# Designing a minibinder against an archaeal chorismate mutase

The target was a chorismate mutase from Euryarchaeota, possibly a single domain of a larger protein. Enzymes of this family convert chorismate to prephenate on the way to phenylalanine and tyrosine.

The site consisted of two helical stretches and the short loop between them, where exposed nonpolar side chains lay among charged ones. A 92-residue minibinder faced it with its second and third helices.

Target sequence: MSLDAVRNGIQEIDEQIIDLVAERQRLAARIARLKQENGLPIRDDEQRKVVLDRVFTHAVESRIDPVAVRKIFEILIEMNEERQRECTGDGNLP

Starting binder sequence: MSEEVEEKIKELKKLVKEKLDFMDEYLEEVRNGGKKVTEESIEEIARDVYRFWKLFDDVENEEMEEILDEFTKKAAKFFRELFKYLEEEEKQ

Backbone model:
Amino acid sequence: MSLDAVRNGIQEIDEQIIDLVAERQRLAARIARLKQENGLPIRDDEQRKVVLDRVFTHAVESRIDPVAVRKIFEILIEMNEERQRECTGDGNLP
Amino acid sequence: MSEEVEEKIKELKKLVKEKLDFMDEYLEEVRNGGKKVTEESIEEIARDVYRFWKLFDDVENEEMEEILDEFTKKAAKFFRELFKYLEEEEKQ
């Protein structure tokens, strides 16, 4: 009973995480379109580093494994880049 | 008991001081050019910090929690400073 209640709570959190990931992907796609409209390169290694350093630090502040969190966000960023390549027909940058 | 909790608090303060002293010295050597910052070195220190939190994650004591929170804030600042030097390494 108490174990089941904890498991249900985790499931609800998992669903919220997925919803936030989907929203993040939508925002990243909007950024990519703005970059295209302004003639900016879609891939931005400097901004990627800024994001990863920020989430690492936030994970430290939250006392969770910052190396694991960084890996999670590396995957999230890669998902966004793959979708951007699909939308533009060519994600390859010089 | 109360004495057991006070001994744990003293040990926590000692360990926190050791960790913060390490971080201060590490960052000073990085700023002096005596150490280079790599992703591996950042991850190694982060794993040590994470293991440290786990040693004290079962404590239900307000003073100990405040000490851990202050350590955590200083650790976050330490990593923010280190990341500045990781970016500069790529420019060499």
């Amino acid at each position: 009973m108490s174990l089941d209640a904890v498991r249900n709570g985790i499931q609800e959190i998992d669903e919220q995480i997925i919803d936030l990931v989907a929203e993040r992907q939508r925002l990243a796609a909007r950024i990519a379109r703005l970059k295209q409209e302004n003639g900016l390169p879609i891939r931005d290694d400097e901004q990627r580093k800024v994001v990863l350093d920020r989430v690492f630090t936030h994970a430290v502040e939250s006392r969770i494994d910052p190396v694991a969190v960084r890996k999670i966000f590396e995957i999230l960023i890669e998902m966004n880049e793959e979708r951007q390549r699909e939308c533009t027909g060519d994600g390859n940058l010089p | 008991m109360s004495e057991e909790v006070e001994e744990k608090i003293k040990e926590l303060k000692k360990l926190v001081k050791e960790k913060l002293d390490f971080m201060d010295e590490y960052l000073e050597e990085v700023r002096n050019g005596g150490k280079k910052v790599t992703e591996e070195s950042i991850e190694e220190i982060a794993r040590d910090v994470y293991r440290f939190w786990k040693l004290f994650d079962d404590v239900e004591n307000e003073e100990m929690e405040e000490i851990l929170d202050e350590f955590t804030k200083k650790a976050a600042k330490f990593f923010r400073e280190l990341f500045k030097y990781l970016e500069e390494e790529e420019k060499q």

The target's first stretch presented K49, D53, F56, T57, V60 and E61, its loop R63, I64 and D65, and its next helix P66, V67 and R70. Every edit was made in the binder, and each mutant was compared with the working design, the best found up to that point. All structures and binding outcomes here were computational estimates, and none was measured.

## Helix 2 and the end of helix 3

The first mutant, E39L/W53Q, gave a predicted gain in binding. At binder position 39, a salt bridge to the target's R70 became a packing contact. The binder's W53 had rested against the target's V60 and R63, whereas Q53 hydrogen-bonded to the V60 backbone and still lay against R63. A slim amide may suit this polar helix end better than a bulky indole, although the pair of edits left the credit unassigned. Both were carried forward.

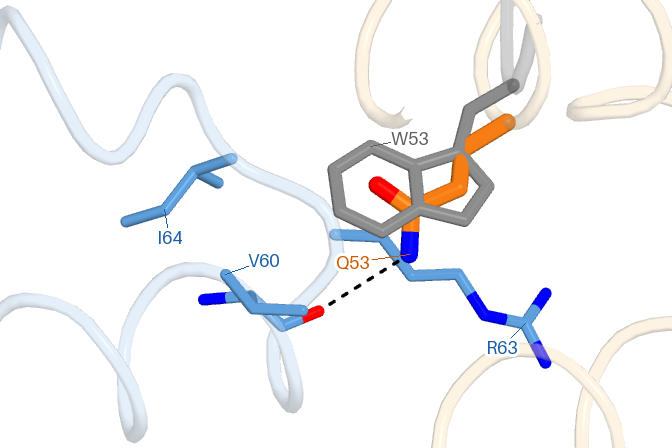
W53Q beside the target's V60, R63 and I64, with the old side chain gray, the new one orange and target residues blue. Throughout, dashed lines are the polar contacts of just the one model drawn; the description keeps to bonds found in a majority of the models.

A46F/F83V left predicted affinity about the same and was not kept. On helix 3, the binder's F83 had covered the target's D53, F56 and T57, but valine reached only D53. On helix 2, the new F46 touched the target's V60 as well as F56. Bulk added on one helix may have offset bulk removed from the other.

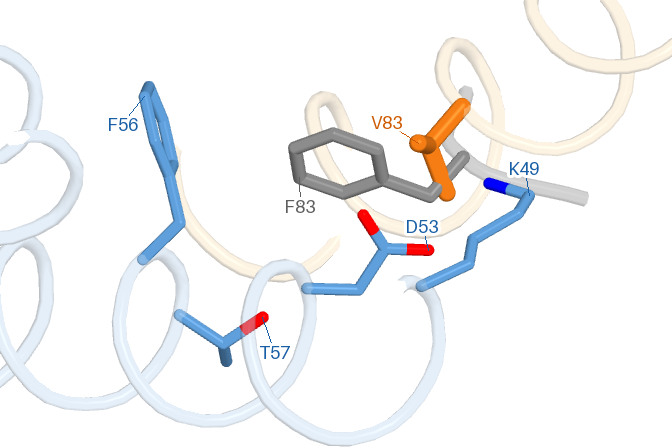
F83V near the target's K49, D53, F56 and T57.

E43S/F83H scored below the working design. Serine all but lost the contact that the binder's E43 had made with the target's V67. Histidine stayed against the target's D53 and F56, left T57 and made a backbone hydrogen bond to K49. Either the shorter reach at 43 or the more polar ring at 83 could have been responsible.

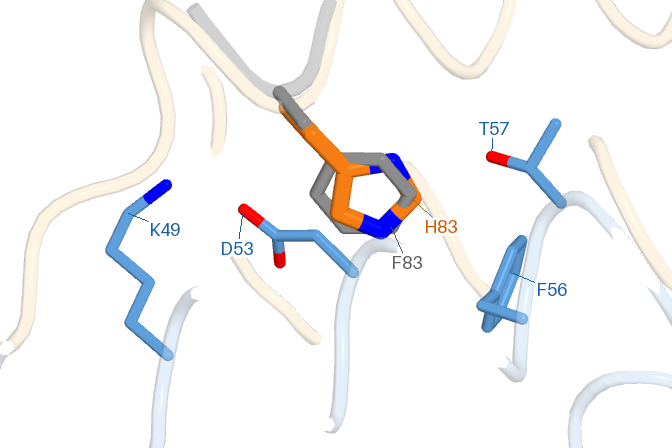
F83H with the target's K49, D53, F56 and T57.

K35V/L39E made no appreciable difference to predicted binding. Binder position 35, in a loop, had no lasting target contact with either residue, and E39 restored the salt bridge to the target's R70. Since leucine and glutamate seemed interchangeable there, W53Q was the likelier source of the earlier gain. The working design retained K35 and L39.

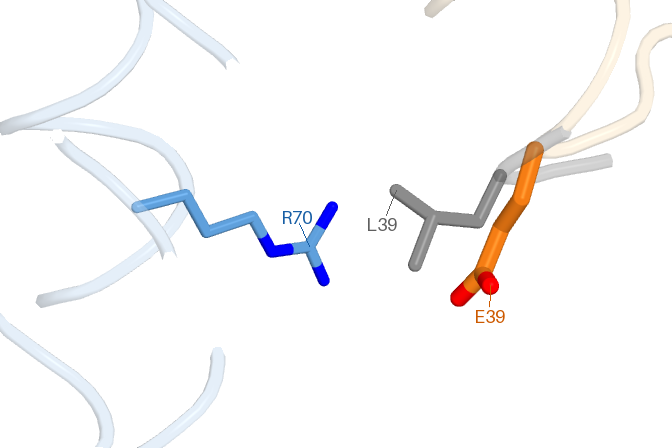
L39E next to the target's R70.

## The F56 patch and helix 3

A46G was predicted to boost binding and joined the working design. The binder's alanine had packed against the target's F56, while glycine only grazed F56 and P66. The binder's F83 also lost touch with the target's T57, and its E87 with K49. These losses did not explain the improvement. Glycine usually destabilizes a helix, but removing the methyl group may have let this one settle more comfortably against the target.

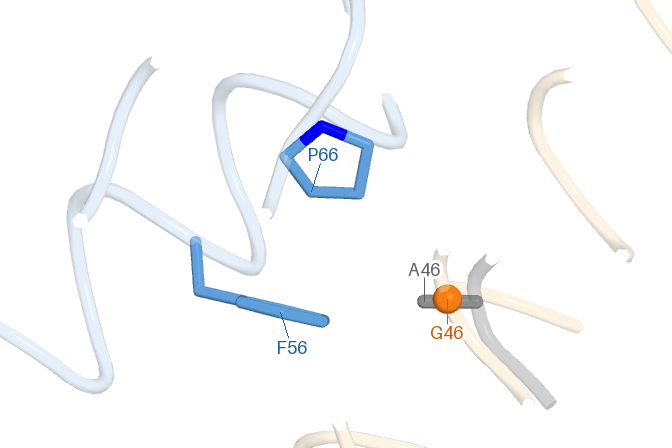
A46G facing the target's F56 and P66.

With F83L, predicted affinity held steady, and the edit was not adopted. Like the phenylalanine in the updated working design, leucine made a backbone hydrogen bond to the target's K49 and packed against D53, though it lost F56. An aromatic ring therefore appeared dispensable when another sizeable nonpolar group took its place.

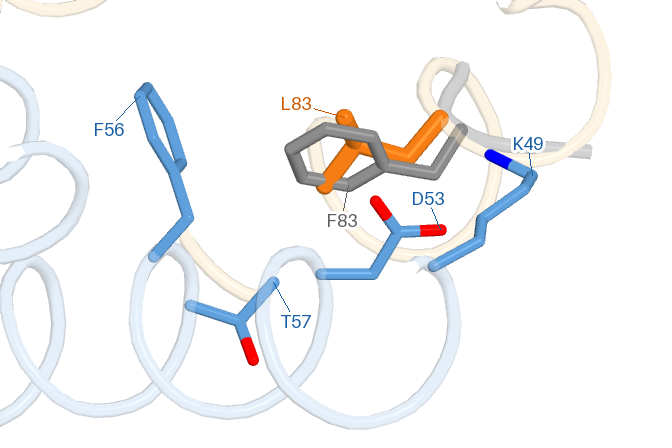
F83L beside the target's K49, D53, F56 and T57.

E70S scored level with the working design and was set aside. Neither glutamate nor serine at this helix 3 position made a persistent contact with the target, which fitted the lack of effect.

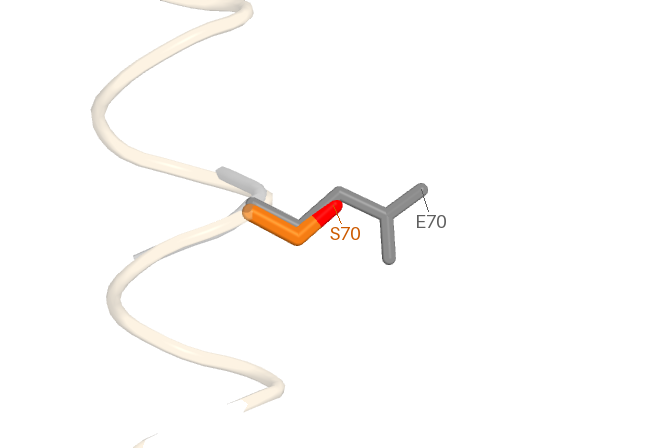
E70S, with no target residue close enough to be drawn.

F83V, this time alone, brought a predicted loss. Valine preserved the backbone bond to the target's K49 and the packing on D53, but not on F56. Leucine had shown the same contacts without penalty, so valine's shorter reach or poorer fit to a helix may have mattered. Its earlier, neutral appearance had come with a phenylalanine at binder position 46, which perhaps compensated.

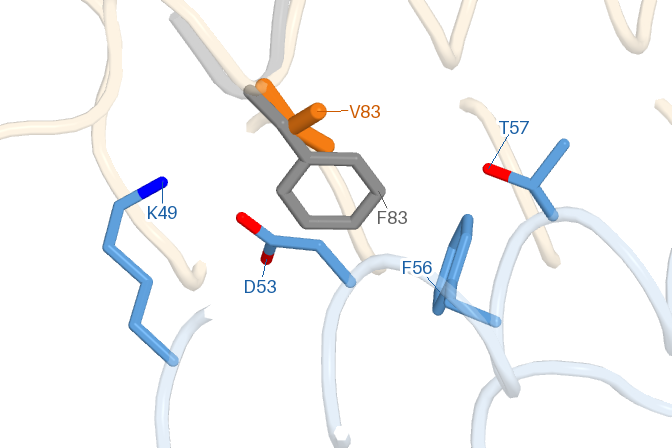
F83V shown against the target's K49, D53, F56 and T57.

The double mutant T72S/F83L was neutral in predicted binding and was not retained. The binder's S72 lay against the target's E61 as threonine had, and L83 this time did reach F56. Salt bridges from the binder's D69 to the target's R63 and from its R80 to E61 disappeared, while its E65 gained a backbone hydrogen bond to R63 and its K73 met E61. This charged edge seemed able to rearrange at little cost.

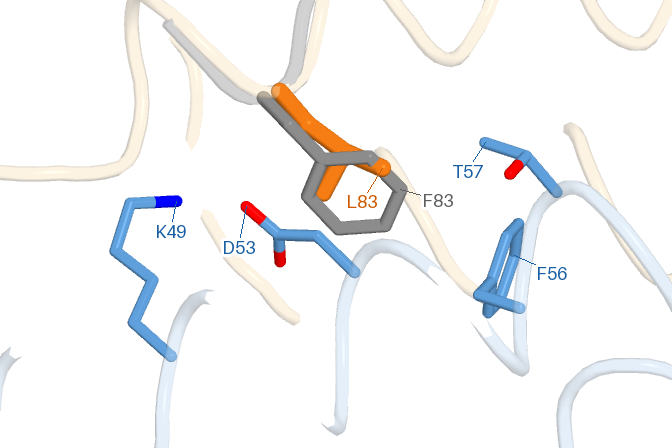
F83L, from the double mutant, near the target's K49, D53, F56 and T57.

## Helix 2 and the surroundings of the R63 loop

I42V/V49L changed predicted affinity very little, so neither helix 2 edit was kept. Valine at binder position 42 maintained isoleucine's packing on the target's F56. The binder's V49 had only brushed the target's V60, and leucine made no stable contact, showing that a longer side chain need not add to an interface.

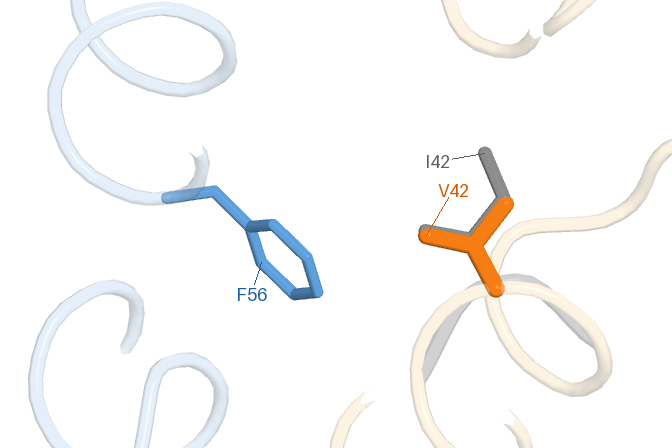
I42V beside the target's F56.

Y50F/E62P likewise produced no clear predicted gain or loss and was passed over. The binder's F50 lay across the target's R63, I64, D65 and P66, just as tyrosine had. Binder position 62 stayed clear of the target, and its place near the start of helix 3 may explain why proline was tolerated.

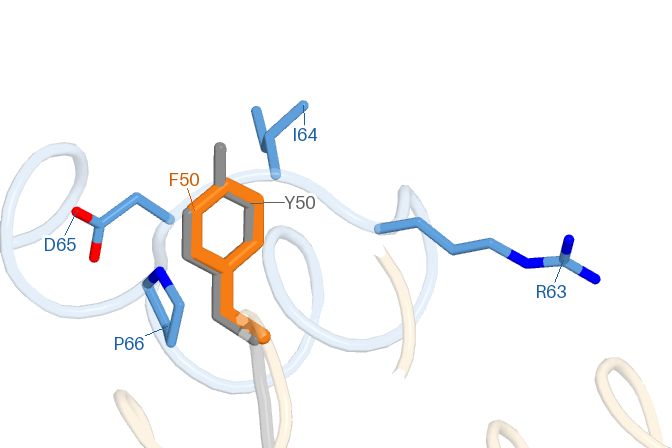
Y50F along the target's R63, I64, D65 and P66.

On its own, T72S scored about the same as the working design, which kept its threonine. Serine again packed against the target's E61, and the salt bridge between E61 and the binder's R80 again vanished. New contacts formed from the binder's E65, K73 and F83 to the target's R63, E61 and T57, respectively, and may have balanced that loss.

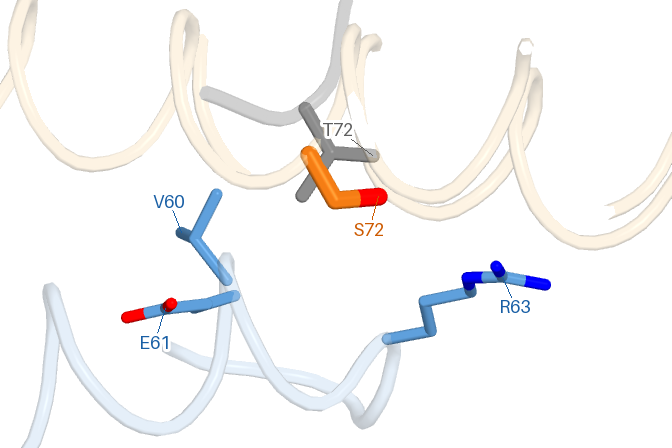
T72S near the target's V60, E61 and R63.

For G46Q/E88N, predicted affinity was far lower. Glutamine pressed against the target's F56 and P66, which glycine had scarcely touched, and N88 in the binder's tail gave up glutamate's contact with the target's K49. The binder's R47 also lost the target's V67, and its Y50 lost R63 and P66, despite a new hydrogen bond from its K54 to the R63 backbone. A polar side chain wedged into a nonpolar patch could have displaced helix 2, although the two edits were not separated.

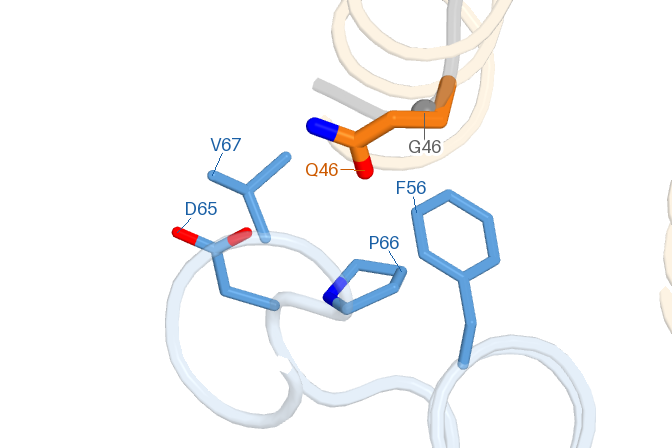
G46Q among the target's F56, D65, P66 and V67.

E65D left predicted binding essentially unchanged and was not carried forward. The binder's E65 had formed a salt bridge with the target's R63, which the shorter aspartate failed to sustain. The binder's D69 also paired with that arginine, perhaps making the lost bridge redundant.

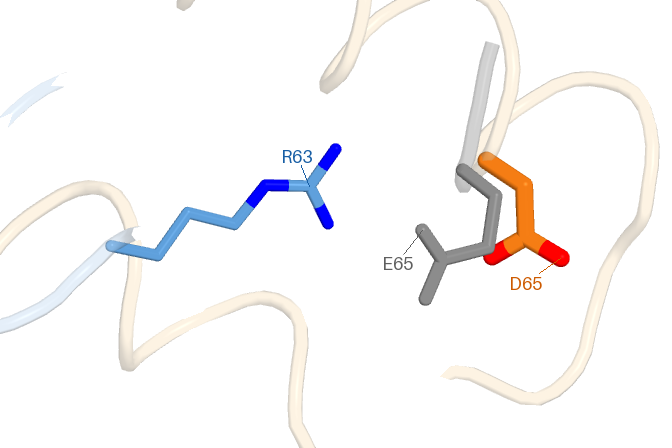
E65D opposite the target's R63.

## The binder's tail and central contacts

A75G/E88D scored on a par with the working design and was left out. Binder position 75 only skimmed the target's V60 with either residue. D88 lost glutamate's packing on the target's K49 and came near the like-charged D45, with no evident penalty. This suggested that the tail contact mattered little, casting more suspicion on G46Q in the earlier pair.

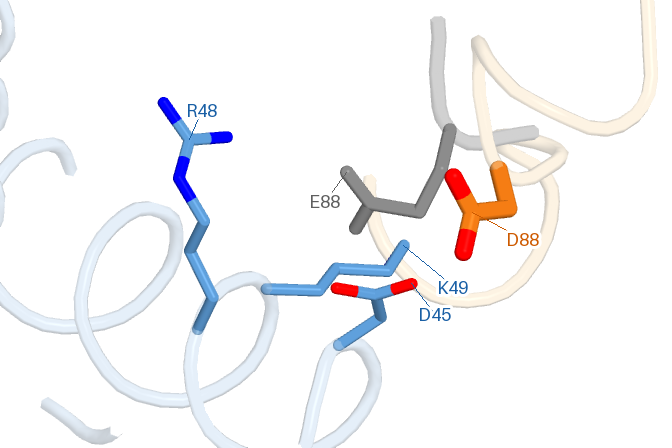
E88D near the target's D45, R48 and K49.

Y50F alone had no notable effect on predicted affinity, and tyrosine stayed. Phenylalanine again covered the target from R63 through P66, implying that the ring provided the fit and the hydroxyl added little.

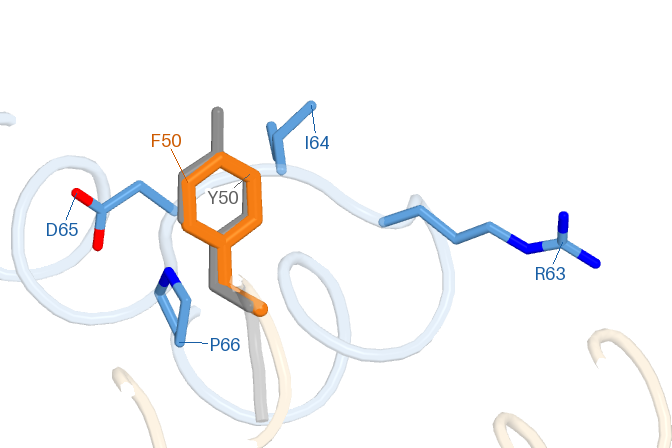
The single edit Y50F beside the target's R63, I64, D65 and P66.

F83K was predicted to diminish binding. Lysine still packed against the target's D53 and F56, and a hydrogen bond to the D53 backbone replaced the one to K49. It formed no salt bridge with the aspartate, however. A flexible, charged side chain was probably a poor substitute for a nonpolar one beside F56.

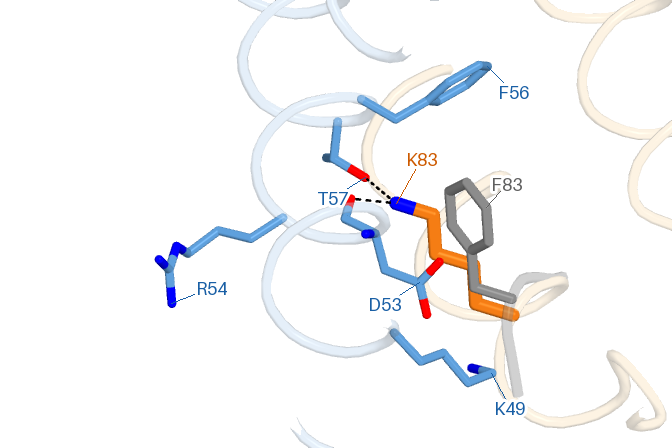
F83K with the target's K49, D53, R54, F56 and T57.

E65G/F79M resulted in a predicted loss. Glycine removed the binder's salt bridge from position 65 to the target's R63. The binder's F79 had spanned the target's F56 and V60, but methionine touched only F56. As E65D had shed the same bridge harmlessly, thinner packing at 79 was a plausible cause, though glycine could also have loosened helix 3.

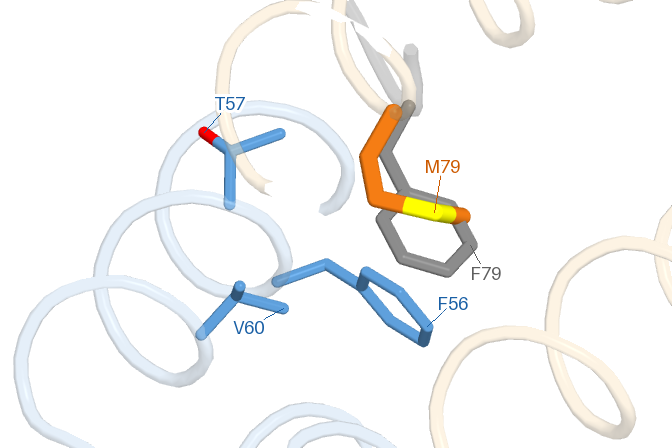
F79M facing the target's F56, T57 and V60.

## What the target asks of a binder

The best design overall carried E39L/A46G/W53Q. It scored above the starting binder, and its interface was predicted with confidence.

Final binder sequence: MSEEVEEKIKELKKLVKEKLDFMDEYLEEVRNGGKKVTLESIEEIGRDVYRFQKLFDDVENEEMEEILDEFTKKAAKFFRELFKYLEEEEKQ

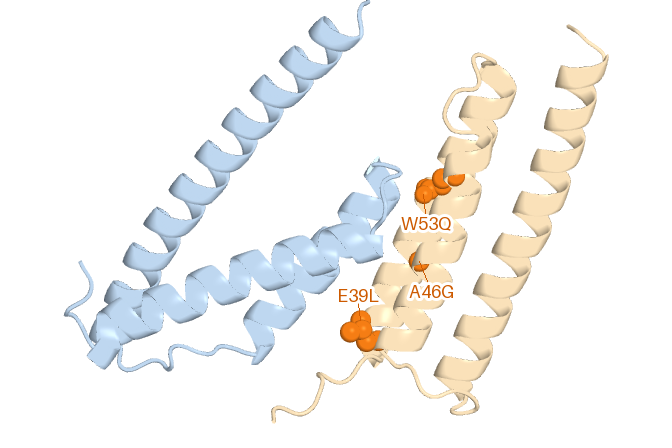
The final complex, with the target pale blue, the binder pale orange and side chains that differ from the start as orange spheres.

The predictions favored nonpolar cover for the target's F56 and V60. Binder position 42 accepted isoleucine or valine, phenylalanine remained the best-supported choice at 79, and 83 took phenylalanine or leucine. Lysine and valine at 83 were each unfavorable alone, and histidine was suspect. At binder position 46, glycine was preferred to alanine, and glutamine appeared in the largest predicted loss. Size alone was not the rule there, since phenylalanine was tolerated alongside F83V.

Along the target's loop, the favored arrangement placed an aromatic ring at binder position 50 and a glutamine at 53 that could bond to the V60 backbone, with the binder's E43 and R47 reaching the target's V67. Individual salt bridges to the target's E61, R63 and R70 appeared expendable. The predictions thus favored preserving the close fit around F56 and the loop, and avoiding added charge or polar bulk beside that phenylalanine.